Engineer: Which surface of the target, a BON domain-containing protein from Burkholderiaceae, does this 75-residue minibinder cover?

Target: MNAIKTITLASCVLAMLASIDAHAQASEGAGMAPAAPMTQSTKAQNHALNKKVRAALVKTKGLKTENIIVKAHGDAVMLEGTVPDASQIDLAMTAAKGVPGVASVDNHLTIKEPGQ

Starting binder: SVAAIVEDIARDFRDRGGTANAALDELERRLEAEAARVARRRGLSRRQREMLFDNLFEEGLEMLDRRLLAYIANQ

Here is the predicted structure of the unmutated complex.
């Protein structure tokens, strides 16, 4: 009975890190990483790269960044959203590729002209 | 909560406009504050607070990304 409830909480564990858990739970970091701790440095890397790429896009003269969303996974970047024309895609891709730490950029931008 | 923060930001983007970059800057700012608040309440170390923020940001970015893309697609 109790073990089953614990297992259910453990499947929410990833939150564990949010997890707090566990009696032990609130205890130090012993339960902090029950099998899935490997992603913390990756999440920090994702955040740092996201910021660097967004900063580089904002600094790119002529690039309309209003509707560009940046996702970073490790050293891979994906650009999503819309831009007003095809030259904007080239600008965004070039700027993102120039950021230290970016190994690849995946273009998911589409063209949506303002107004019509 | 992360969801509440995302909802507020997405609603402001839908209703008032702005830029996706500004929405993401606001997300980061609010999630840093949330992580700091939780860290004070639970007595987390600096390292634990940073890990908490990174988790919150990964979750919040995914949520906000979907909301912003939906709004952008519907314009």
């Amino acid at each position: 009975m109790n073990a089953i409830k614990t297992i259910t909480l453990a499947s929410c564990v990833l939150a564990m890190l949010a997890s707090i858990d566990a009696h032990a739970q609130a205890s130090e970091g012993a339960g902090m990483a029950p099998a899935a701790p490997m992603t913390q440095s990756t999440k920090a890397q994702n955040h740092a790269l996201n910021k660097k790429v967004r900063a580089a896009l904002v600094k790119t003269k002529g690039l309309k960044t209003e509707n560009i969303i940046v996702k970073a996974h490790g050293d891979a970047v994906m650009l999503e959203g819309t831009v007003p024309d095809a030259s904007q895609i080239d600008l965004a891709m070039t700027a993102a590729k120039g950021v230290p730490g970016v190994a690849s950029v995946d273009n998911h931008l589409t063209i949506k002209e303002p107004g019509q | 909560s992360v969801a509440a923060i995302v909802e507020d930001i997405a609603r402001d983007f839908r209703d008032r406009g702005g830029t996706a970059n500004a929405a993401l800057d606001e997300l980061e700012r609010r999630l840093e504050a949330e992580a700091a608040r939780v860290a004070r309440r639970r007595g987390l170390s600096r390292r634990q607070r940073e890990m908490l923020f990174d988790n919150l940001f990964e979750e919040g970015l995914e949520m906000l990304d979907r909301r912003l893309l939906a709004y952008i697609a519907n314009q």

Analyst: It covers a target helix bearing K43, H47, K51 and R54, a loop around E66 and N67, and strands carrying I69, K71 and E80. The binder's second and third helices make most of the contacts. All structures and outcomes here come from computed predictions, not measurements. Each step is compared with the parent sequence, the best design so far.

Engineer: Quick check on Q48→K/I72→S: gain, loss, or wash?

Analyst: A predicted loss. On the third helix, I72 rests against target N67 and T82 and has a backbone hydrogen bond to target K112. Serine only hydrogen-bonds to N67. Position 48 has no stable contact either way, so lost packing at 72 is the likelier cause, though this step doesn't separate the two.

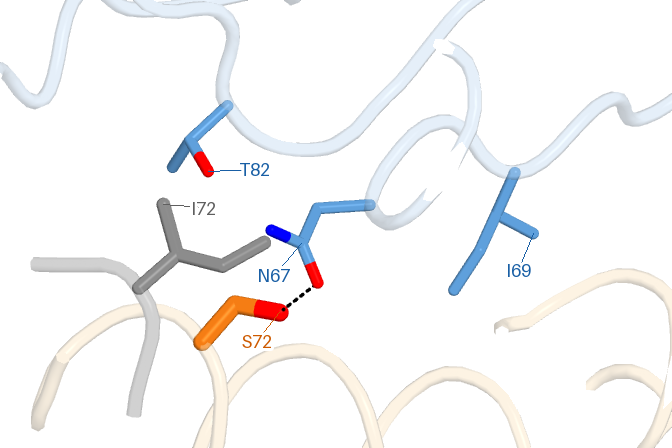
I72→S near target N67, I69 and T82, with the old side chain gray, the new one orange and target residues blue. Only one of the repeated predictions is pictured each time, with dashes for its possible hydrogen bonds; the discussion ignores those that don't recur across predictions.

Engineer: How does D25→Y/E28→W change affinity?

Analyst: It is predicted to lower it sharply. Both second-helix acids form salt bridges with target R54, and E28 also engages target K51 and H47. The variant can't be placed reliably on the target. Removing acids from this basic patch is a plausible cause, but neither substitution can be singled out.

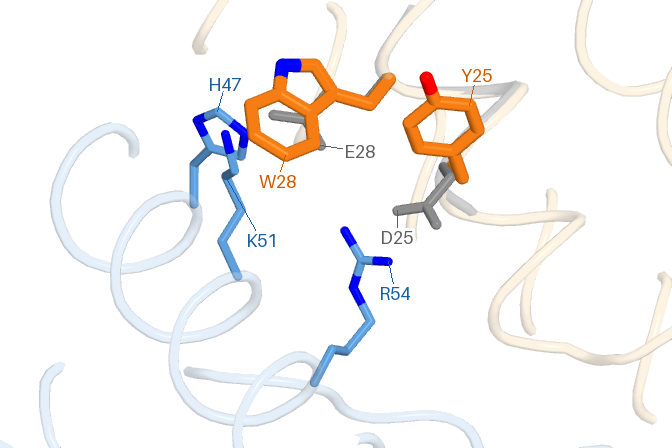
D25→Y/E28→W laid onto the parent's pose, with target H47, K51 and R54.

Engineer: Does Q48→E/N55→Q improve binding, or is it a liability?

Analyst: Neither; it's computed as neutral, so the parent sequence stays. Position 48 still makes no lasting contact. On the third helix, N55 hydrogen-bonds to target Q40 and K43, whereas glutamine only grazes K43. Those bonds seem to contribute little.

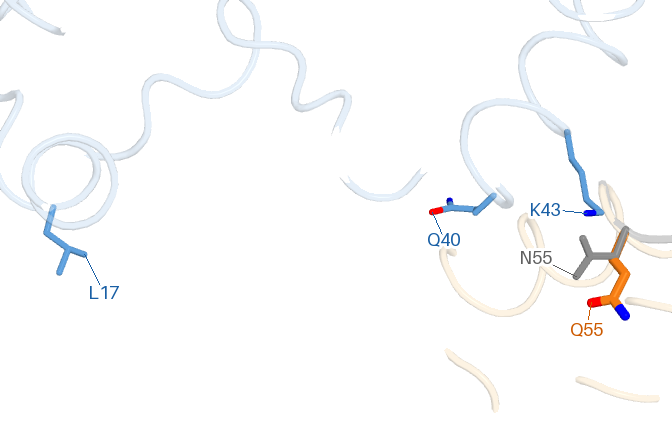
N55→Q with target Q40 and K43.

Engineer: Would Q75→D bind better or worse than the parent sequence?

Analyst: About the same in the prediction, and it isn't kept. The binder's last residue trades a backbone hydrogen bond to target K112 for a faint contact. The new acid forms no salt bridge with that lysine.

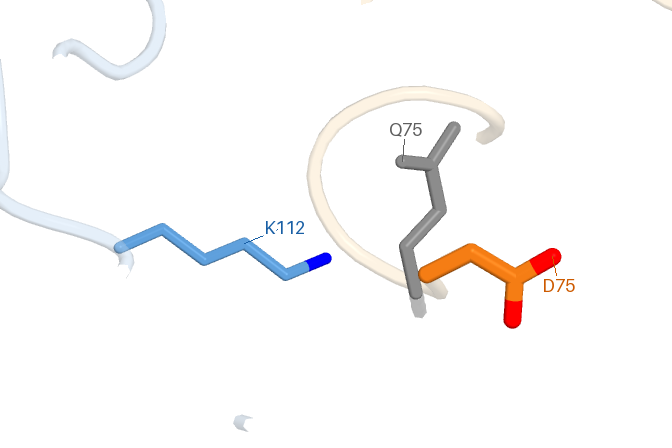
Q75→D with target K112.

Engineer: How's binding affected by L24→Q?

Analyst: Very positively, as modelled, and this becomes the parent sequence. On the second helix, both leucine and glutamine lie against target R54. Elsewhere, binder E58 replaces E28 as hydrogen-bond partner to target H47, while binder F53 and D54 lose their packing against target H47 and K43, respectively. A polar amide may suit these charged surroundings, but the contacts don't explain so large a gain.

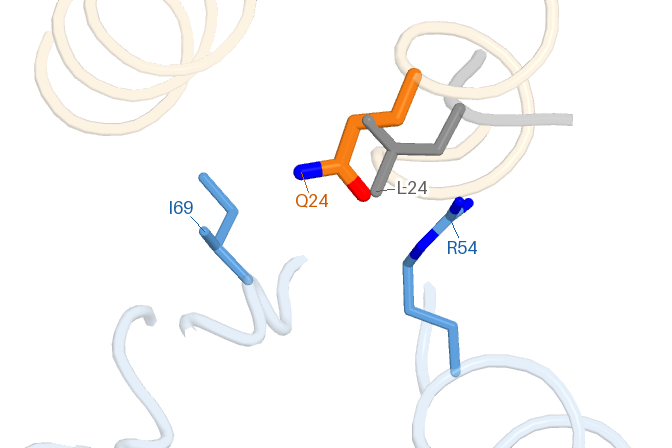
L24→Q with target R54 and I69.

Engineer: Is D65→S a gain, a loss, or a wash?

Analyst: A predicted wash, leaving the parent sequence unchanged. On the third helix, aspartate lies against target I69 and K71, while serine hydrogen-bonds to K71. The hydrogen bond to target H47 also passes back from binder E58 to E28. These exchanges appear to balance.

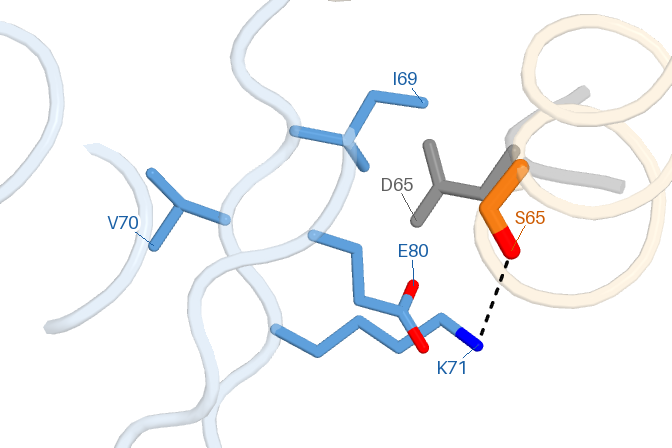
D65→S with target I69, V70, K71 and E80.

Engineer: What does L56→F do to affinity?

Analyst: It is expected to lower it. Neither side chain at this third-helix position keeps contact with the target, so the interface offers no explanation. The larger ring might disturb the binder's own packing.

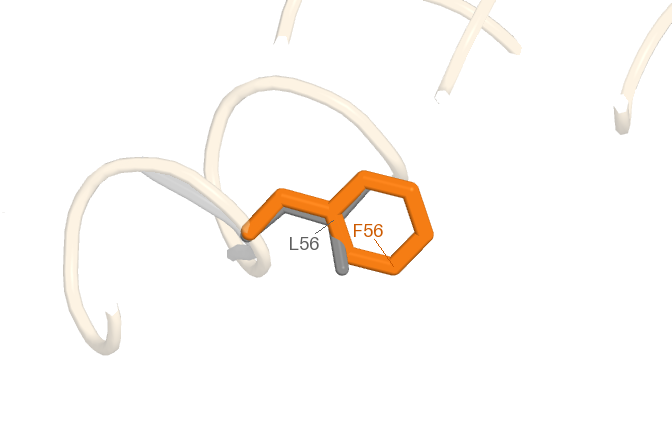
L56→F with the old binder laid onto the new pose and no target residue near enough to draw.

Engineer: Is I72→R an improvement or a liability?

Analyst: A serious predicted liability. Arginine only brushes target N67 and T82, where isoleucine packs. The binder shifts, gaining contacts through A20 and Q24, but its L69 leaves target I69 and E80. Together with the serine variant, this suggests that position 72 needs a compact hydrophobic side chain.

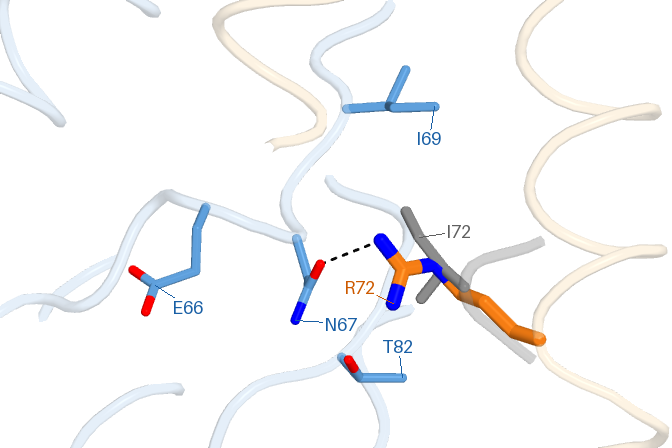
I72→R with target E66, N67, I69 and T82.

Engineer: Would N21→W bind better or worse than the parent sequence?

Analyst: Worse, by the prediction. On the second helix, N21 hydrogen-bonds to target R54 and rests against it. Tryptophan loses that bonding but also reaches target L57, V58 and T65, and hydrogen-bonds to the backbone of target I68. The pose shifts, so accommodating the bulky ring may cost more than its contacts return.

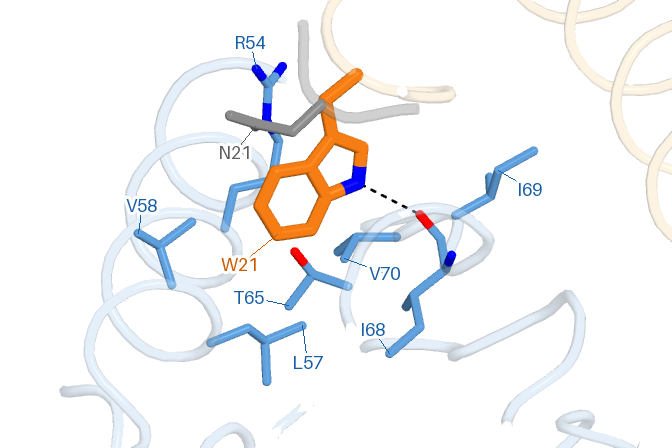
N21→W with target R54, L57, V58, T65 and I68.

Engineer: How's binding affected by N21→L/D65→S?

Analyst: Positively, as computed, and both substitutions enter the parent sequence. Leucine gives up asparagine's hydrogen bonds and settles against target R54, L57, V58 and T65. Serine touches target I69 and hydrogen-bonds to target K71. The pose shifts, and binder Q24 now hydrogen-bonds to the backbone of target I68.

Since D65→S alone is neutral, leucine probably drives the gain, though the two could cooperate. It covers the same largely nonpolar patch as tryptophan, which suggests that size and shape matter here.

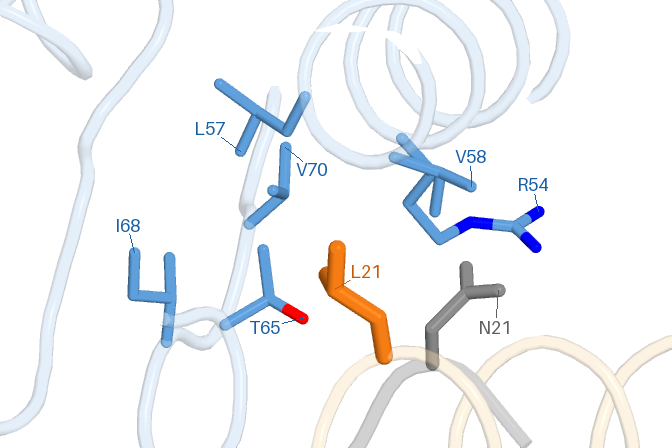
N21→L with target R54, L57, V58 and T65.

Engineer: Quick check on L69→Y: gain, loss, or wash?

Analyst: A modelled loss. This third-helix leucine sits against target I69 and E80, whereas tyrosine only skims target I69 and G81. Binder S65 also loses its hydrogen bond to target K71. The long, rigid side chain seems to fit these strands poorly.

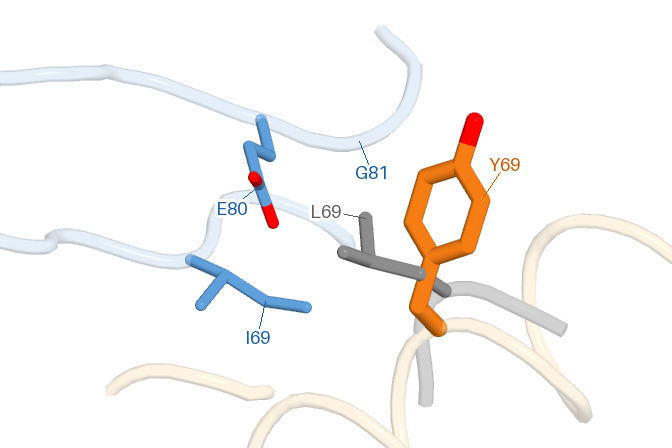
L69→Y with target I69, E80 and G81.

Engineer: How does E28→K change affinity?

Analyst: Predicted affinity falls steeply. Glutamate forms salt bridges with target K51 and R54 and a hydrogen bond with target H47. Lysine loses these and puts a positive charge beside K51. Binder Q24, F53 and F57 lose contacts too, although binder D54 picks up target H47. This single substitution strongly suggests that the basic patch needs an acid opposite it.

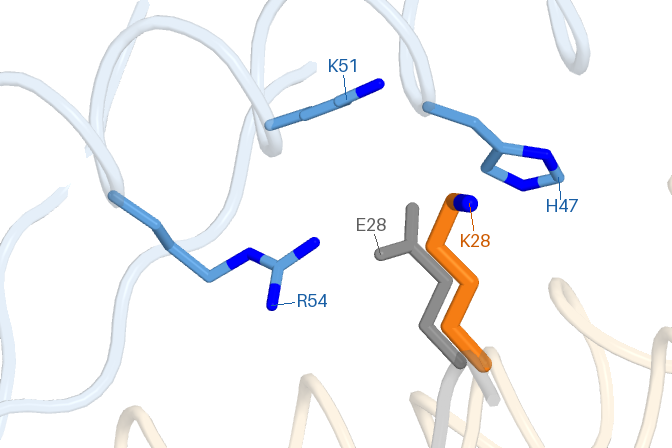
E28→K with target H47, K51 and R54.

Engineer: Does D54→Y improve binding, or is it a liability?

Analyst: Neither, in the prediction, so it isn't kept. On the third helix, aspartate lies against target K43 and A44. Tyrosine keeps both and adds target H47, but the extra contact brings no evident benefit.

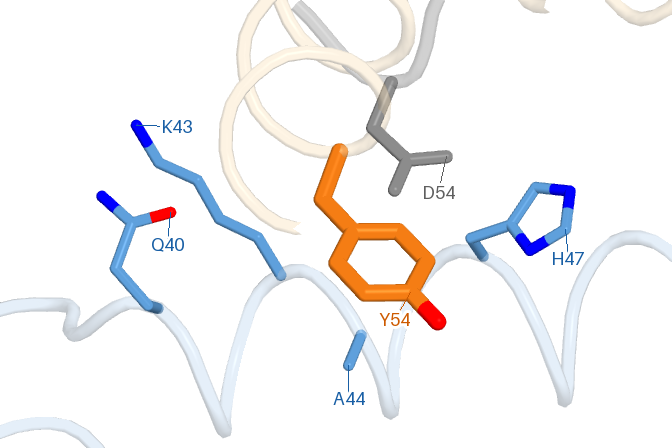
D54→Y with target K43, A44 and H47.

Engineer: Would Q75→S bind better or worse than the parent sequence?

Analyst: It's expected to bind about the same, and Q75 stays. Serine keeps the backbone hydrogen bond to target K112 but loses glutamine's bond to target N67, and binder L21 slips off target L57. As with aspartate, the terminal side chain seems to matter little.

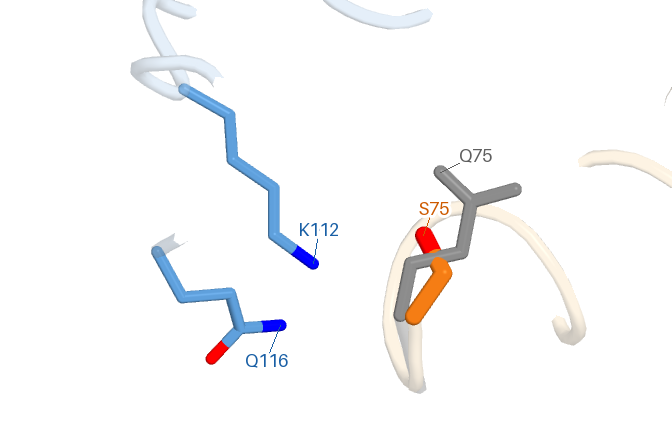
Q75→S with the old binder laid onto the new pose, near target K112 and Q116.

Engineer: How's binding affected by D54→S/E58→R?

Analyst: Negatively, as modelled. Serine keeps contact with target K43 but loses target A44. One turn along the third helix, E58 hydrogen-bonds to target N46, while arginine instead brings its positive charge against K43. Repulsion is a plausible cause, though this step can't exclude a cost from serine.

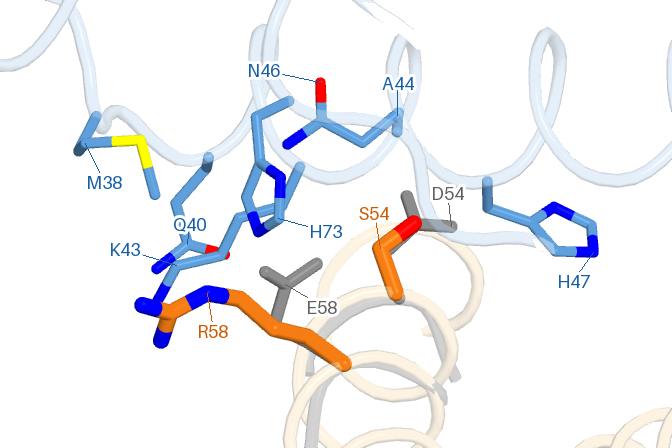
D54→S/E58→R with target K43, A44 and N46.

Engineer: And F57→W: gain, loss, or wash?

Analyst: A predicted gain, and it is kept. Both rings lie against target H47 and N50 from the third helix, and neighbouring binder E58 gains packing against target K43. Tryptophan's broader face may cover the same site more fully.

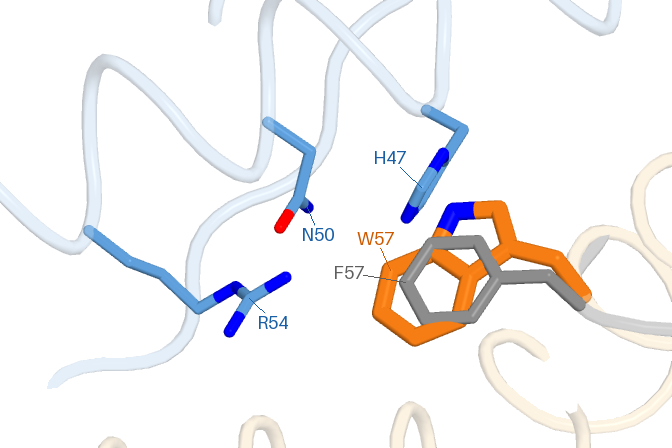
F57→W with target H47, N50 and R54.

Engineer: Which design is best overall?

Analyst: The one carrying N21→L/L24→Q/F57→W/D65→S. It is predicted to bind far better than the start, with a confidently modelled interface.

Final binder: SVAAIVEDIARDFRDRGGTALAAQDELERRLEAEAARVARRRGLSRRQREMLFDNLWEEGLEMLSRRLLAYIANQ

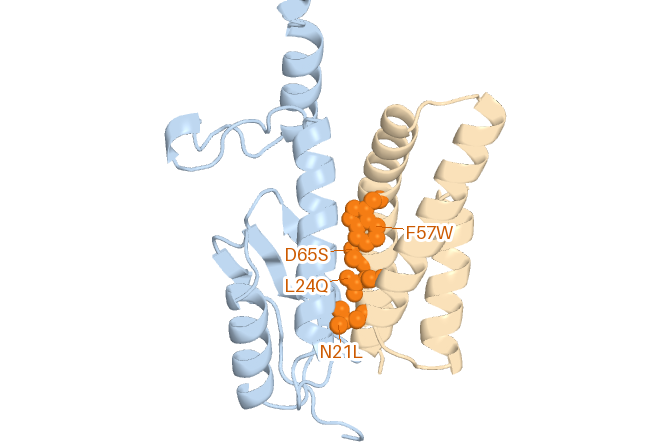
The whole final complex, with the target pale blue, the binder pale orange and side chains that differ from the start as orange spheres.

Engineer: What does this target want from a binder?

Analyst: The predictions favor acids facing its basic helix, with well-sized hydrophobic side chains nearby. On the binder's second helix, that means glutamate at 28 opposite target K51 and R54, probably supported by D25. Leucine suits position 21, and glutamine suits 24, where in the final design it hydrogen-bonds to the backbone of target I68 and V70.

On the third helix, they favor tryptophan at 57 over target H47 and N50, leucine at 69 against the strands, and isoleucine at 72 against target N67 and T82. Binder positions 55, 65 and 75 tolerate the polar alternatives tried, and 54 accepts tyrosine.

They disfavor positive charge at binder positions 28 and 72, and probably 58. Serine at 72 is suspect too. Large aromatics are best avoided at 21, 56 and 69, and in place of the acidic pair at 25 and 28.